Refining a minibinder against a bacterial sugar phosphate isomerase/epimerase

The target is a bacterial sugar phosphate isomerase/epimerase.

Target sequence: MLFPTPPRLQIIANLWTLWDHPSAQREWSLERKFAAIKEAGFDGFTWQLDREHGELARKHGLLAIGFVSSANPGEFAGLIRQNVDGGARRINVQLGNHDTPVPESIDMAIRFLEEGEKQGVPCDIEVHRDTCTETPEKTYAIAAGYQRATGRLLPITWDFSHFAVVKHLAPPYWDRLIESPELIRHARQFHFRPFNGHHCQVPVTDGTGKLSLELQQWLPALEKLVETWLEGDQSGAELYACPEMGPLRGGYNLAQLPDSWSEAKILRGLIKDTWEKAEARRRTGTKPSRHDLIQL

Starting binder sequence: SSGVSEEDVVNILRDAFEEITGYDMNIPDPEIYAMAKRRAQSKRFIEKLKEYTKKRGKDYDEVVKRLKEVAKKFGFNI

Predicted starting complex, target first:
Amino acid sequence: MLFPTPPRLQIIANLWTLWDHPSAQREWSLERKFAAIKEAGFDGFTWQLDREHGELARKHGLLAIGFVSSANPGEFAGLIRQNVDGGARRINVQLGNHDTPVPESIDMAIRFLEEGEKQGVPCDIEVHRDTCTETPEKTYAIAAGYQRATGRLLPITWDFSHFAVVKHLAPPYWDRLIESPELIRHARQFHFRPFNGHHCQVPVTDGTGKLSLELQQWLPALEKLVETWLEGDQSGAELYACPEMGPLRGGYNLAQLPDSWSEAKILRGLIKDTWEKAEARRRTGTKPSRHDLIQL
Amino acid sequence: SSGVSEEDVVNILRDAFEEITGYDMNIPDPEIYAMAKRRAQSKRFIEKLKEYTKKRGKDYDEVVKRLKEVAKKFGFNI
């Protein structure tokens, strides 16, 4: 092994995927959702945590990832505490909005991350539409300002689907996704889903049970991101990967979208397979060839 | 009392929030709420609140004084 303590993959379900699942009229109870998450082989879940989430997470043997959405520093401490009381292993945060200027965004990032440190919980700033970190340009400017102010790399929850939409990217994506290998290797949370330059979420399957064209075009980017992350000093580290498929009503409301929970479970398996192949190649020192990356 | 009714506050608040966020405040979607919350906490929300207060011929300070009583009806803090 190349690492003294091998890094671990933790695959995290998003409770948003199960919003109104299987329908608004027959929505599963929270306990049923946790049982289903565990049965499907996820290691944990992510949500806005409270004590009930923490109790059920322990009962079902699930890791809990917290979530905060805020543009008001005055509430950061209280929101972090609520998630900590809910058993948060880490907190994912959406900060500001697309109009938040870079200087104010740096200040909010510093204040949120310092409060997380005071409360003993690691926090990560999510790349997301309608946050201060919705574009590559703003994200890298905020990361640079944070580093100048603190001497630290910005901890990011990466979701590259938002960069693809705001920049109207087309496959292959990986040159645009791997612009900052250092920030990628520093990250501990990733939201994974197939996307294109128009939609942050596209189907994993094509309606016949086969992988969609969009997923197949995205898989090389997933492989490259995992390989890039493993090139860092990751001894004892955990990578939290969320197959984030939003519900039909809460997602993009496209009539052709498959059931989001079913799609998230398939994507979990694909992420696990990608990790295992990349980790095995790193142990042998073999880099993927171009033919290896494009074979299905 | 004096020139700012509860109805004035509700209408001004609704106009500002819906213009800023683009979302119906009653949509039961956690992602939409998360986005709407962050937009409502911005300087831009306060600027729109001032703008709609002026459009309705009301005094901004009086509107703000009455806002806490009404905000509960829309489920958010200001």
């Amino acid at each position: 092994m190349l690492f003294p303590t091998p890094p671990r993959l933790q695959i995290i379900a998003n409770l948003w995927t199960l919003w109104d699942h299987p329908s608004a009229q027959r929505e599963w109870s929270l306990e049923r959702k946790f049982a289903a998450i565990k049965e499907a082989g996820f290691d944990g879940f992510t949500w806005q945590l409270d004590r009930e989430h923490g109790e059920l997470a322990r009962k079902h043997g699930l890791l809990a990832i917290g979530f905060v959405s805020s543009a008001n520093p005055g509430e950061f401490a209280g929101l972090i505490r609520q998630n900590v009381d809910g058993g948060a292993r880490r907190i994912n945060v959406q900060l500001g909005n697309h109009d938040t200027p870079v200087p104010e965004s740096i200040d909010m990032a510093i204040r949120f991350l310092e409060e997380g440190e005071k409360q003993g919980v690691p926090c990560d700033i999510e790349v997301h539409r309608d946050t201060c970190t919705e574009t590559p340009e703003k994200t890298y400017a905020i990361a640079a300002g944070y580093q100048r102010a603190t001497g630290r790399l910005l901890p990011i929850t990466w979701d590259f689907s938002h960069f693809a939409v705001v920049k109207h990217l087309a496959p292959p994506y990986w040159d645009r996704l791997i612009e900052s290998p250092e920030l990628i290797r520093h990250a501990r949370q990733f939201h994974f889903r197939p996307f294109n330059g128009h939609h942050c979420q596209v189907p994993v399957t094509d309606g016949t049970g086969k992988l969609s064209l969009e997923l197949q075009q995205w898989l090389p980017a997933l492989e490259k991101l995992v390989e890039t992350w493993l090139e860092g000093d990751q001894s004892g580290a955990e990578l939290y990967a969320c197959p984030e498929m939003g519900p039909l009503r809460g997602g993009y409301n496209l009539a052709q979208l498959p059931d989001s929970w079913s799609e998230a479970k398939i994507l979990r398996g694909l992420i696990k397979d990608t990790w295992e192949k990349a980790e095995a190649r790193r142990r042998t020192g073999t880099k993927p060839s171009r033919h290896d990356l494009i074979q299905l | 009392s004096s020139g700012v009714s509860e109805e004035d506050v509700v209408n001004i608040l609704r106009d500002a929030f819906e213009e800023i966020t683009g979302y119906d405040m009653n949509i039961p979607d956690p992602e939409i709420y998360a986005m709407a919350k962050r937009r409502a906490q911005s300087k831009r929300f306060i600027e729109k609140l001032k703008e709609y207060t002026k459009k309705r011929g009301k005094d901004y300070d009086e509107v703000v004084k009455r806002l806490k009583e009404v905000a509960k009806k829309f489920g958010f803090n200001i």

All structures and binding effects described here are computed predictions, with no laboratory measurements behind them.

The first variant is R38Y/R39W/Q41S. In the binder's second helix, Arg38 hydrogen-bonds to target Ser69 and Gln94 and the backbone of Gly96 and Asp130, while Arg39 forms a salt bridge with target Asp130. Gln41, in the following loop, hydrogen-bonds to target Ala71 and Glu75. The swaps are predicted to weaken binding, so the starting design remains the parent sequence. No reliable complex emerges. Disturbing so many polar contacts is a plausible cause, but no single swap can be blamed.

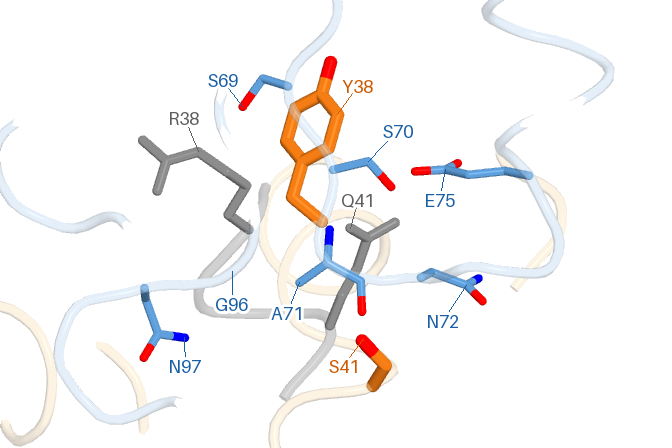
R38Y and Q41S are overlaid on the parent pose near target Ser69, Glu75 and Gly96, with old side chains in gray, new ones in orange and target residues in blue. Here and below, any dashes link polar atoms that lie close in one sampled model; the discussion ignores those that don't recur across predictions.

P30F/R38N changes binder Arg38 together with Pro30, which lies early in the second helix against target Trp19 and Trp47. The result is a large predicted gain, and this variant becomes the parent sequence. The binder shifts, setting Phe30 against target Trp16, Trp47 and Phe67, while Asn38 keeps a hydrogen bond to target Ser69. Binder loop residues Tyr23, Ile27 and Pro28 also gain contacts. A phenyl ring probably suits the aromatic patch better than proline does, although the two swaps are not tested separately.

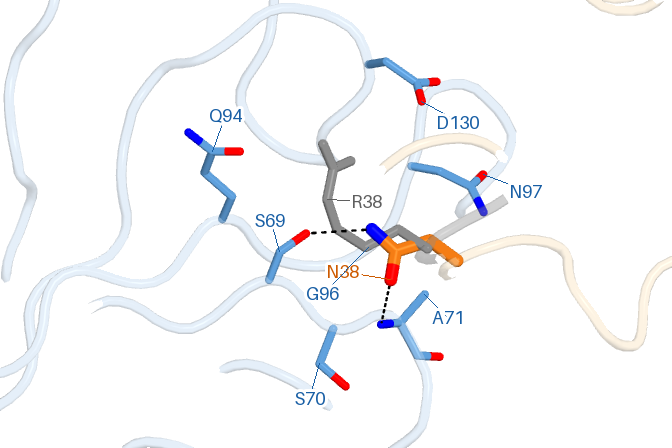
R38N is shown with target Ser69, Ser70, Ala71 and Gln94.

In I20L/Y23H, Ile20 of the binder's first helix has no lasting contact to begin with, and Tyr23 rests on target His98. The pair is predicted to be neutral and is not kept. Binder His23 still meets target His98, and Leu20 finds no steady partner, suggesting that these conservative swaps leave the interface much as it was.

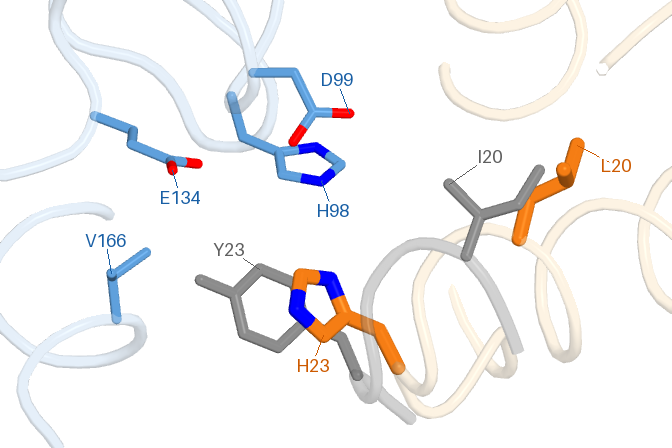
Y23H and I20L are shown with target His98, Asp99, Glu134 and Val166.

F30E/E31F/R39E alters the binder's second helix. Phe30 occupies the aromatic patch, Glu31 touches target His128 and pairs with Arg129, and binder Arg39 pairs with target Asp130. The variant is predicted to bind far more weakly and is discarded. Its placement is uncertain, but the chemistry suggests several costs: a charge among aromatic rings, a lost partner for target Arg129, and an acid facing target Asp130.

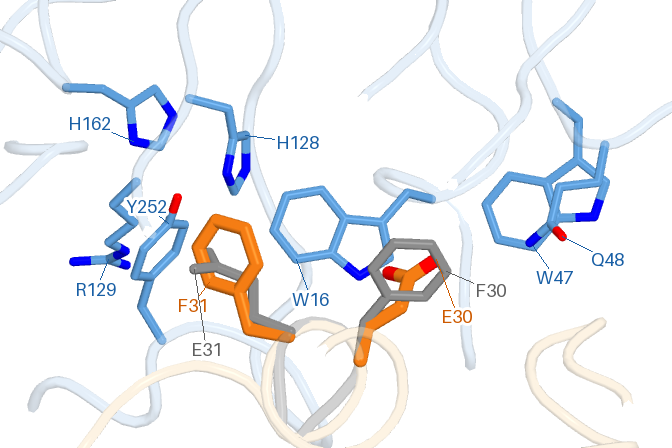
F30E and E31F are overlaid on the parent pose near target Trp16, Trp47, His128 and Arg129.

D29E/N38R/Q41E returns arginine to position 38. In the parent sequence, Asp29 shares a backbone hydrogen bond with target Gly250, Asn38 bonds to target Ser69, and Gln41 has no persistent contact. The predicted effect is strongly positive, and all three swaps are carried forward. Binder Arg38 hydrogen-bonds to target Ser69, Gln94 and the backbone of Gly96 and Asp130, and forms a salt bridge with Asp130. Binder Glu29 keeps the backbone bond, and Glu41 only grazes target Asn72. Elsewhere, binder Tyr23 and Asn26 gain hydrogen bonds to target Glu134 and Asn253, respectively. The arginine network is a likely contributor, though its share is not isolated here.

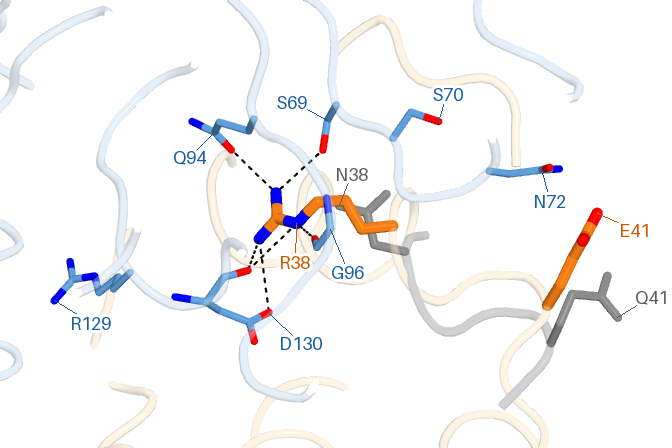
N38R and Q41E are shown with target Ser69, Asn72, Gln94 and Asp130.

I20W/E31R/R38V replaces binder Ile20, now brushing target Asp99, along with Glu31 and Arg38, the partners of target Arg129 and Asp130. A large predicted loss follows, and the parent sequence stands. No dependable pose is found. Valine cannot reproduce arginine's side-chain hydrogen bonds, and binder Arg31 may repel target Arg129, but the separate effects are unknown.

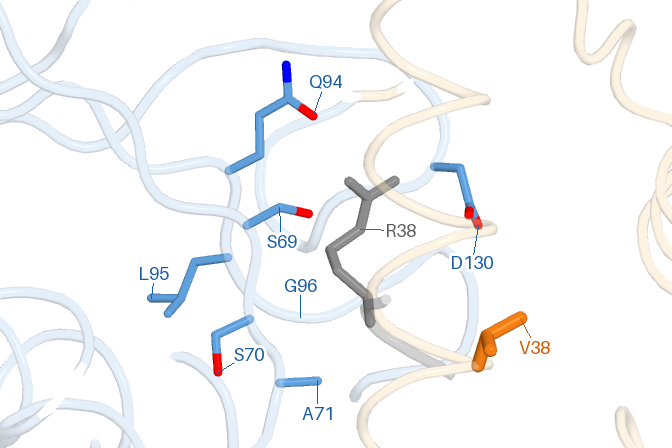
R38V is overlaid on the parent pose near target Ser69, Gln94, Gly96 and Asp130.

A34Y enlarges a residue in the binder's second helix whose backbone hydrogen-bonds to target Ser69. Predicted binding is essentially unchanged, and alanine stays. The tyrosine hydrogen-bonds to target Gln48 and lies against Phe67 and Ser69, but binder Phe30 and Phe76 both lose contact with target Phe67. The new ring may simply trade one set of contacts for another.

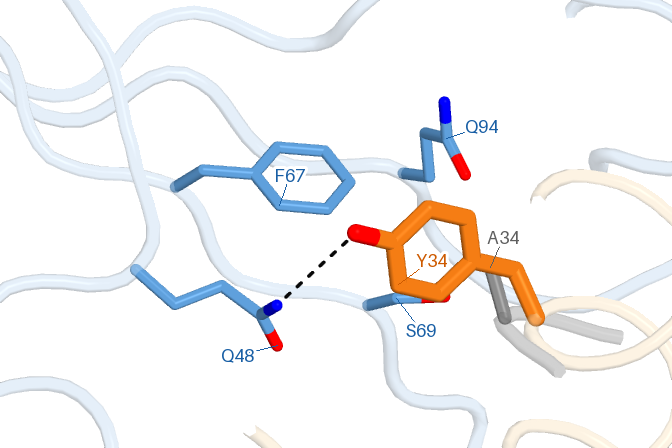
A34Y is shown with target Gln48, Phe67, Ser69 and Gln94.

I20N/F30I changes binder Ile20, at the edge of target Asp99, and binder Phe30, nestled against target Trp16, Trp47 and Phe67. The combination is predicted to be deleterious and is dropped. Binder Asn20 remains peripheral, while Ile30 reaches both tryptophans and gains a backbone bond to target Gly250 but misses Phe67. The smaller side chain may fill the patch less well, although the swap at position 20 could also contribute.

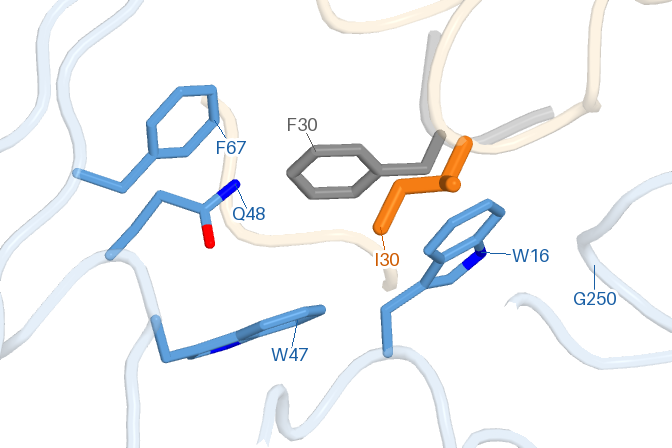
F30I is shown with target Trp16, Trp47, Phe67 and Gly250.

In R39M/F76Y, binder Arg39 starts out touching target Asn97 and pairing with Asp130. Phe76, in the binder's C-terminal loop, lies against target Gln48, Phe67 and Ser69. The swaps are predicted to weaken binding greatly, and neither is retained. The variant cannot be placed with confidence, so the cost could come from the nonpolar methionine, the added hydroxyl or both.

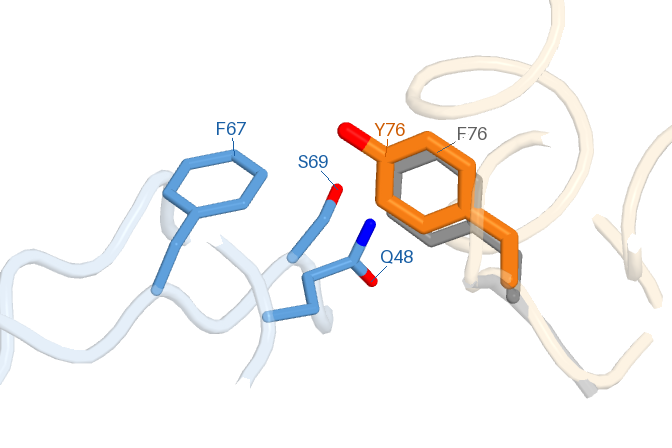
F76Y is overlaid on the parent pose near target Gln48, Phe67 and Ser69.

R39L changes only the binder arginine beside target Asn97 and Asp130. The predicted effect is strongly negative, leaving the parent sequence in place. Leucine still touches Asn97 but cannot form the salt bridge, and binder Tyr23 and Asn26 lose their bonds to target His98 and Asn253. A hydrophobic side chain may be poorly suited to this polar surface.

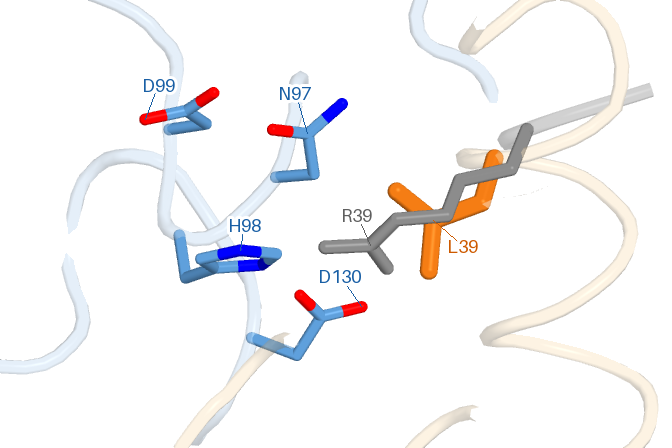
R39L is shown with target Asn97, His98, Asp99 and Asp130.

I20E/E31K introduces an acid at binder Ile20, near target Asp99, and reverses the charge of binder Glu31, the partner of target Arg129. This variant is predicted to bind much more weakly and is set aside. Binder Glu20 now sits close to the like-charged Asp99. Binder Lys31 contacts target Trp16 and His128, but loses the salt bridge and approaches target Arg193. Repulsion at either site, together with the lost ion pair, probably outweighs the new contacts.

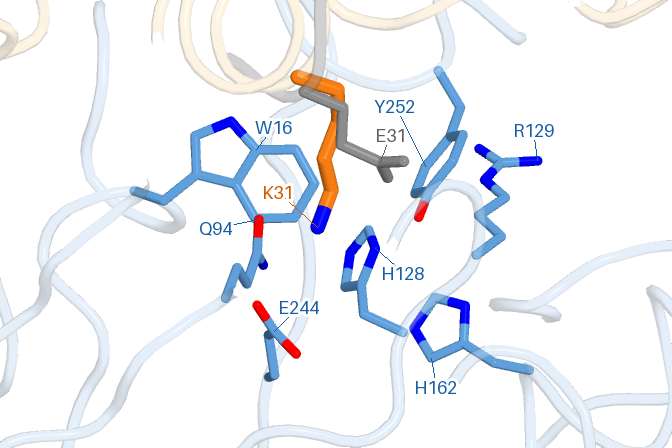
E31K is shown with target Trp16, His128 and Arg129.

R39S puts a small polar residue in place of binder Arg39, which contacts target Asn97 and Asp130. The swap is predicted to be beneficial and joins the parent sequence. Serine only skims Asn97. Binder Thr21 gains contact with target Asp130, and binder Tyr23 leaves target His98 for Arg129 and Val166. The salt bridge from position 39 therefore appears dispensable, and its loss alone cannot explain the leucine result. Serine may let the neighboring binder segment settle without placing a greasy group among polar residues.

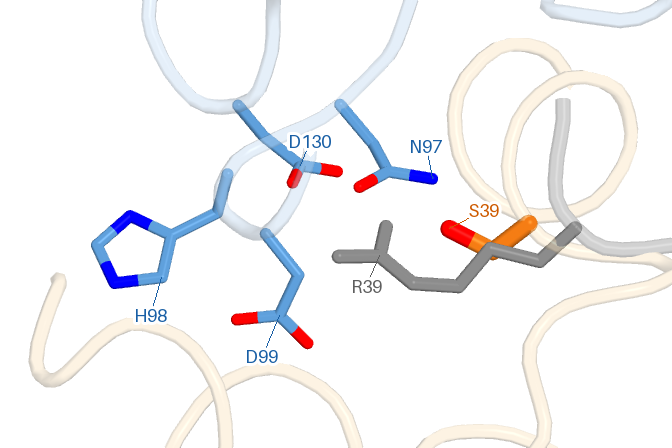
R39S is shown with target Asn97, His98, Asp99 and Asp130.

P28M replaces the loop proline just before the binder's second helix, which sits against target Trp16, Pro247, Gly251 and Tyr252. The predicted loss is large, so proline is kept. No trustworthy pose is available to explain it, but a long, flexible methionine may neither fit the same space nor hold the loop in shape.

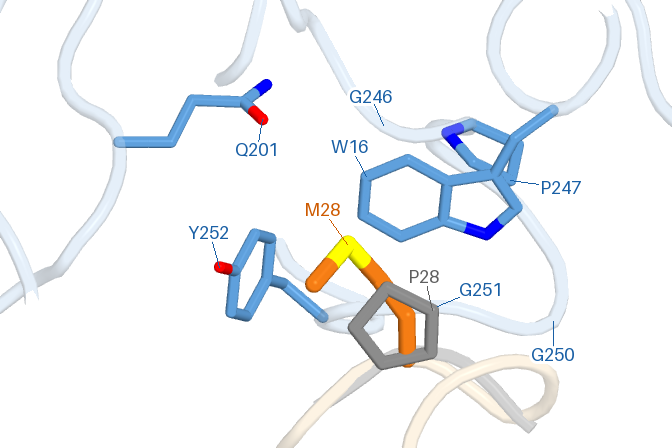
P28M is shown with target Trp16, Pro247, Gly251 and Tyr252.

I27V/F74V/F76V shortens three binder side chains. Ile27 contacts target Arg129 and Tyr252; Phe74, in the fourth helix, contacts target Trp19 and Gln48; and Phe76 covers target Gln48, Phe67 and Ser69. The variant is predicted to be highly deleterious and is not adopted. Val27 loses target Tyr252, Val74 keeps only target Trp19, and Val76 scarcely reaches target Gln48. Reduced packing is the likely cause, though it cannot be assigned to one position.

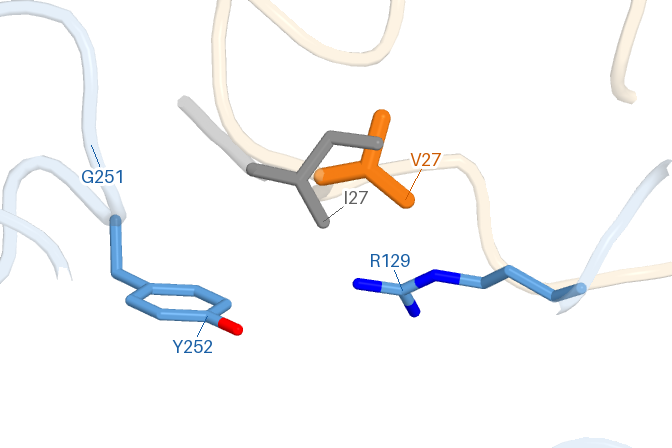
I27V is shown with target Arg129, Gly251 and Tyr252.

R38K preserves the charge of binder Arg38, whose hydrogen bonds reach target Ser69, Gln94, Gly96, Asn97 and Asp130. It is predicted to weaken binding sharply, and arginine remains. Lysine keeps the salt bridge and the bonds to the target backbone at Gly96 and Asp130, but loses those to Ser69, Gln94 and Asn97. Binder Tyr23 also loses its bond to target Glu134. Charge alone seems insufficient, probably because arginine's broad guanidinium group can bridge more partners than lysine's amine.

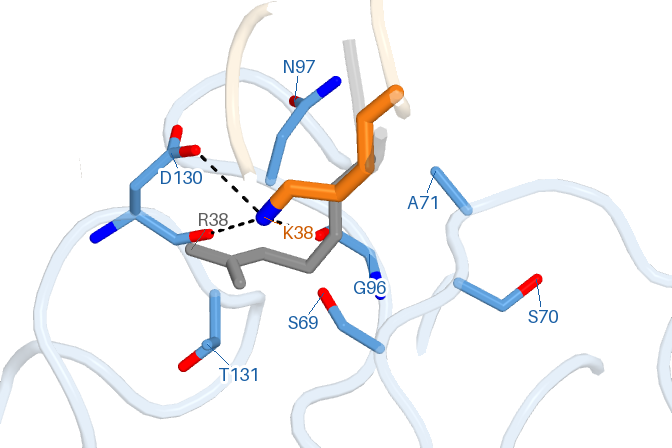
R38K is shown with target Ser69, Ser70, Gly96 and Asp130.

The best design overall carries D29E/P30F/R39S/Q41E. It has a confidently modelled interface and is predicted to bind far more tightly than the starting design.

Final binder sequence: SSGVSEEDVVNILRDAFEEITGYDMNIPEFEIYAMAKRSAESKRFIEKLKEYTKKRGKDYDEVVKRLKEVAKKFGFNI

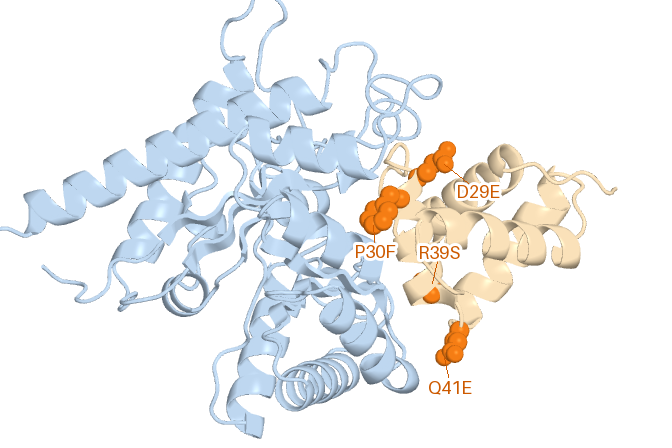
The final complex is shown with the target in pale blue, the binder in pale orange and the side chains that differ from the start as orange spheres.

For this target, the predictions favor a binder that joins aromatic packing to a precise polar network. Position 30 suits a phenylalanine spanning target Trp16, Trp47 and Phe67. Position 38 suits an arginine linking target Ser69, Gln94, Gly96 and Asp130, and position 31 an acid facing target Arg129. Around these, the binder does best with a compact proline at 28, a small polar serine at 39, and bulky hydrophobic residues at 27, 74 and 76. Single swaps support the choices at 28, 38 and 39, whereas the others rest on combined swaps and modelled contacts.

The predictions disfavor lysine at 38, leucine at 39 and methionine at 28. They also argue against trimming the hydrophobic contacts together or placing like charges beside charged target residues. Added bulk at binder position 34 brings new contacts but no predicted gain.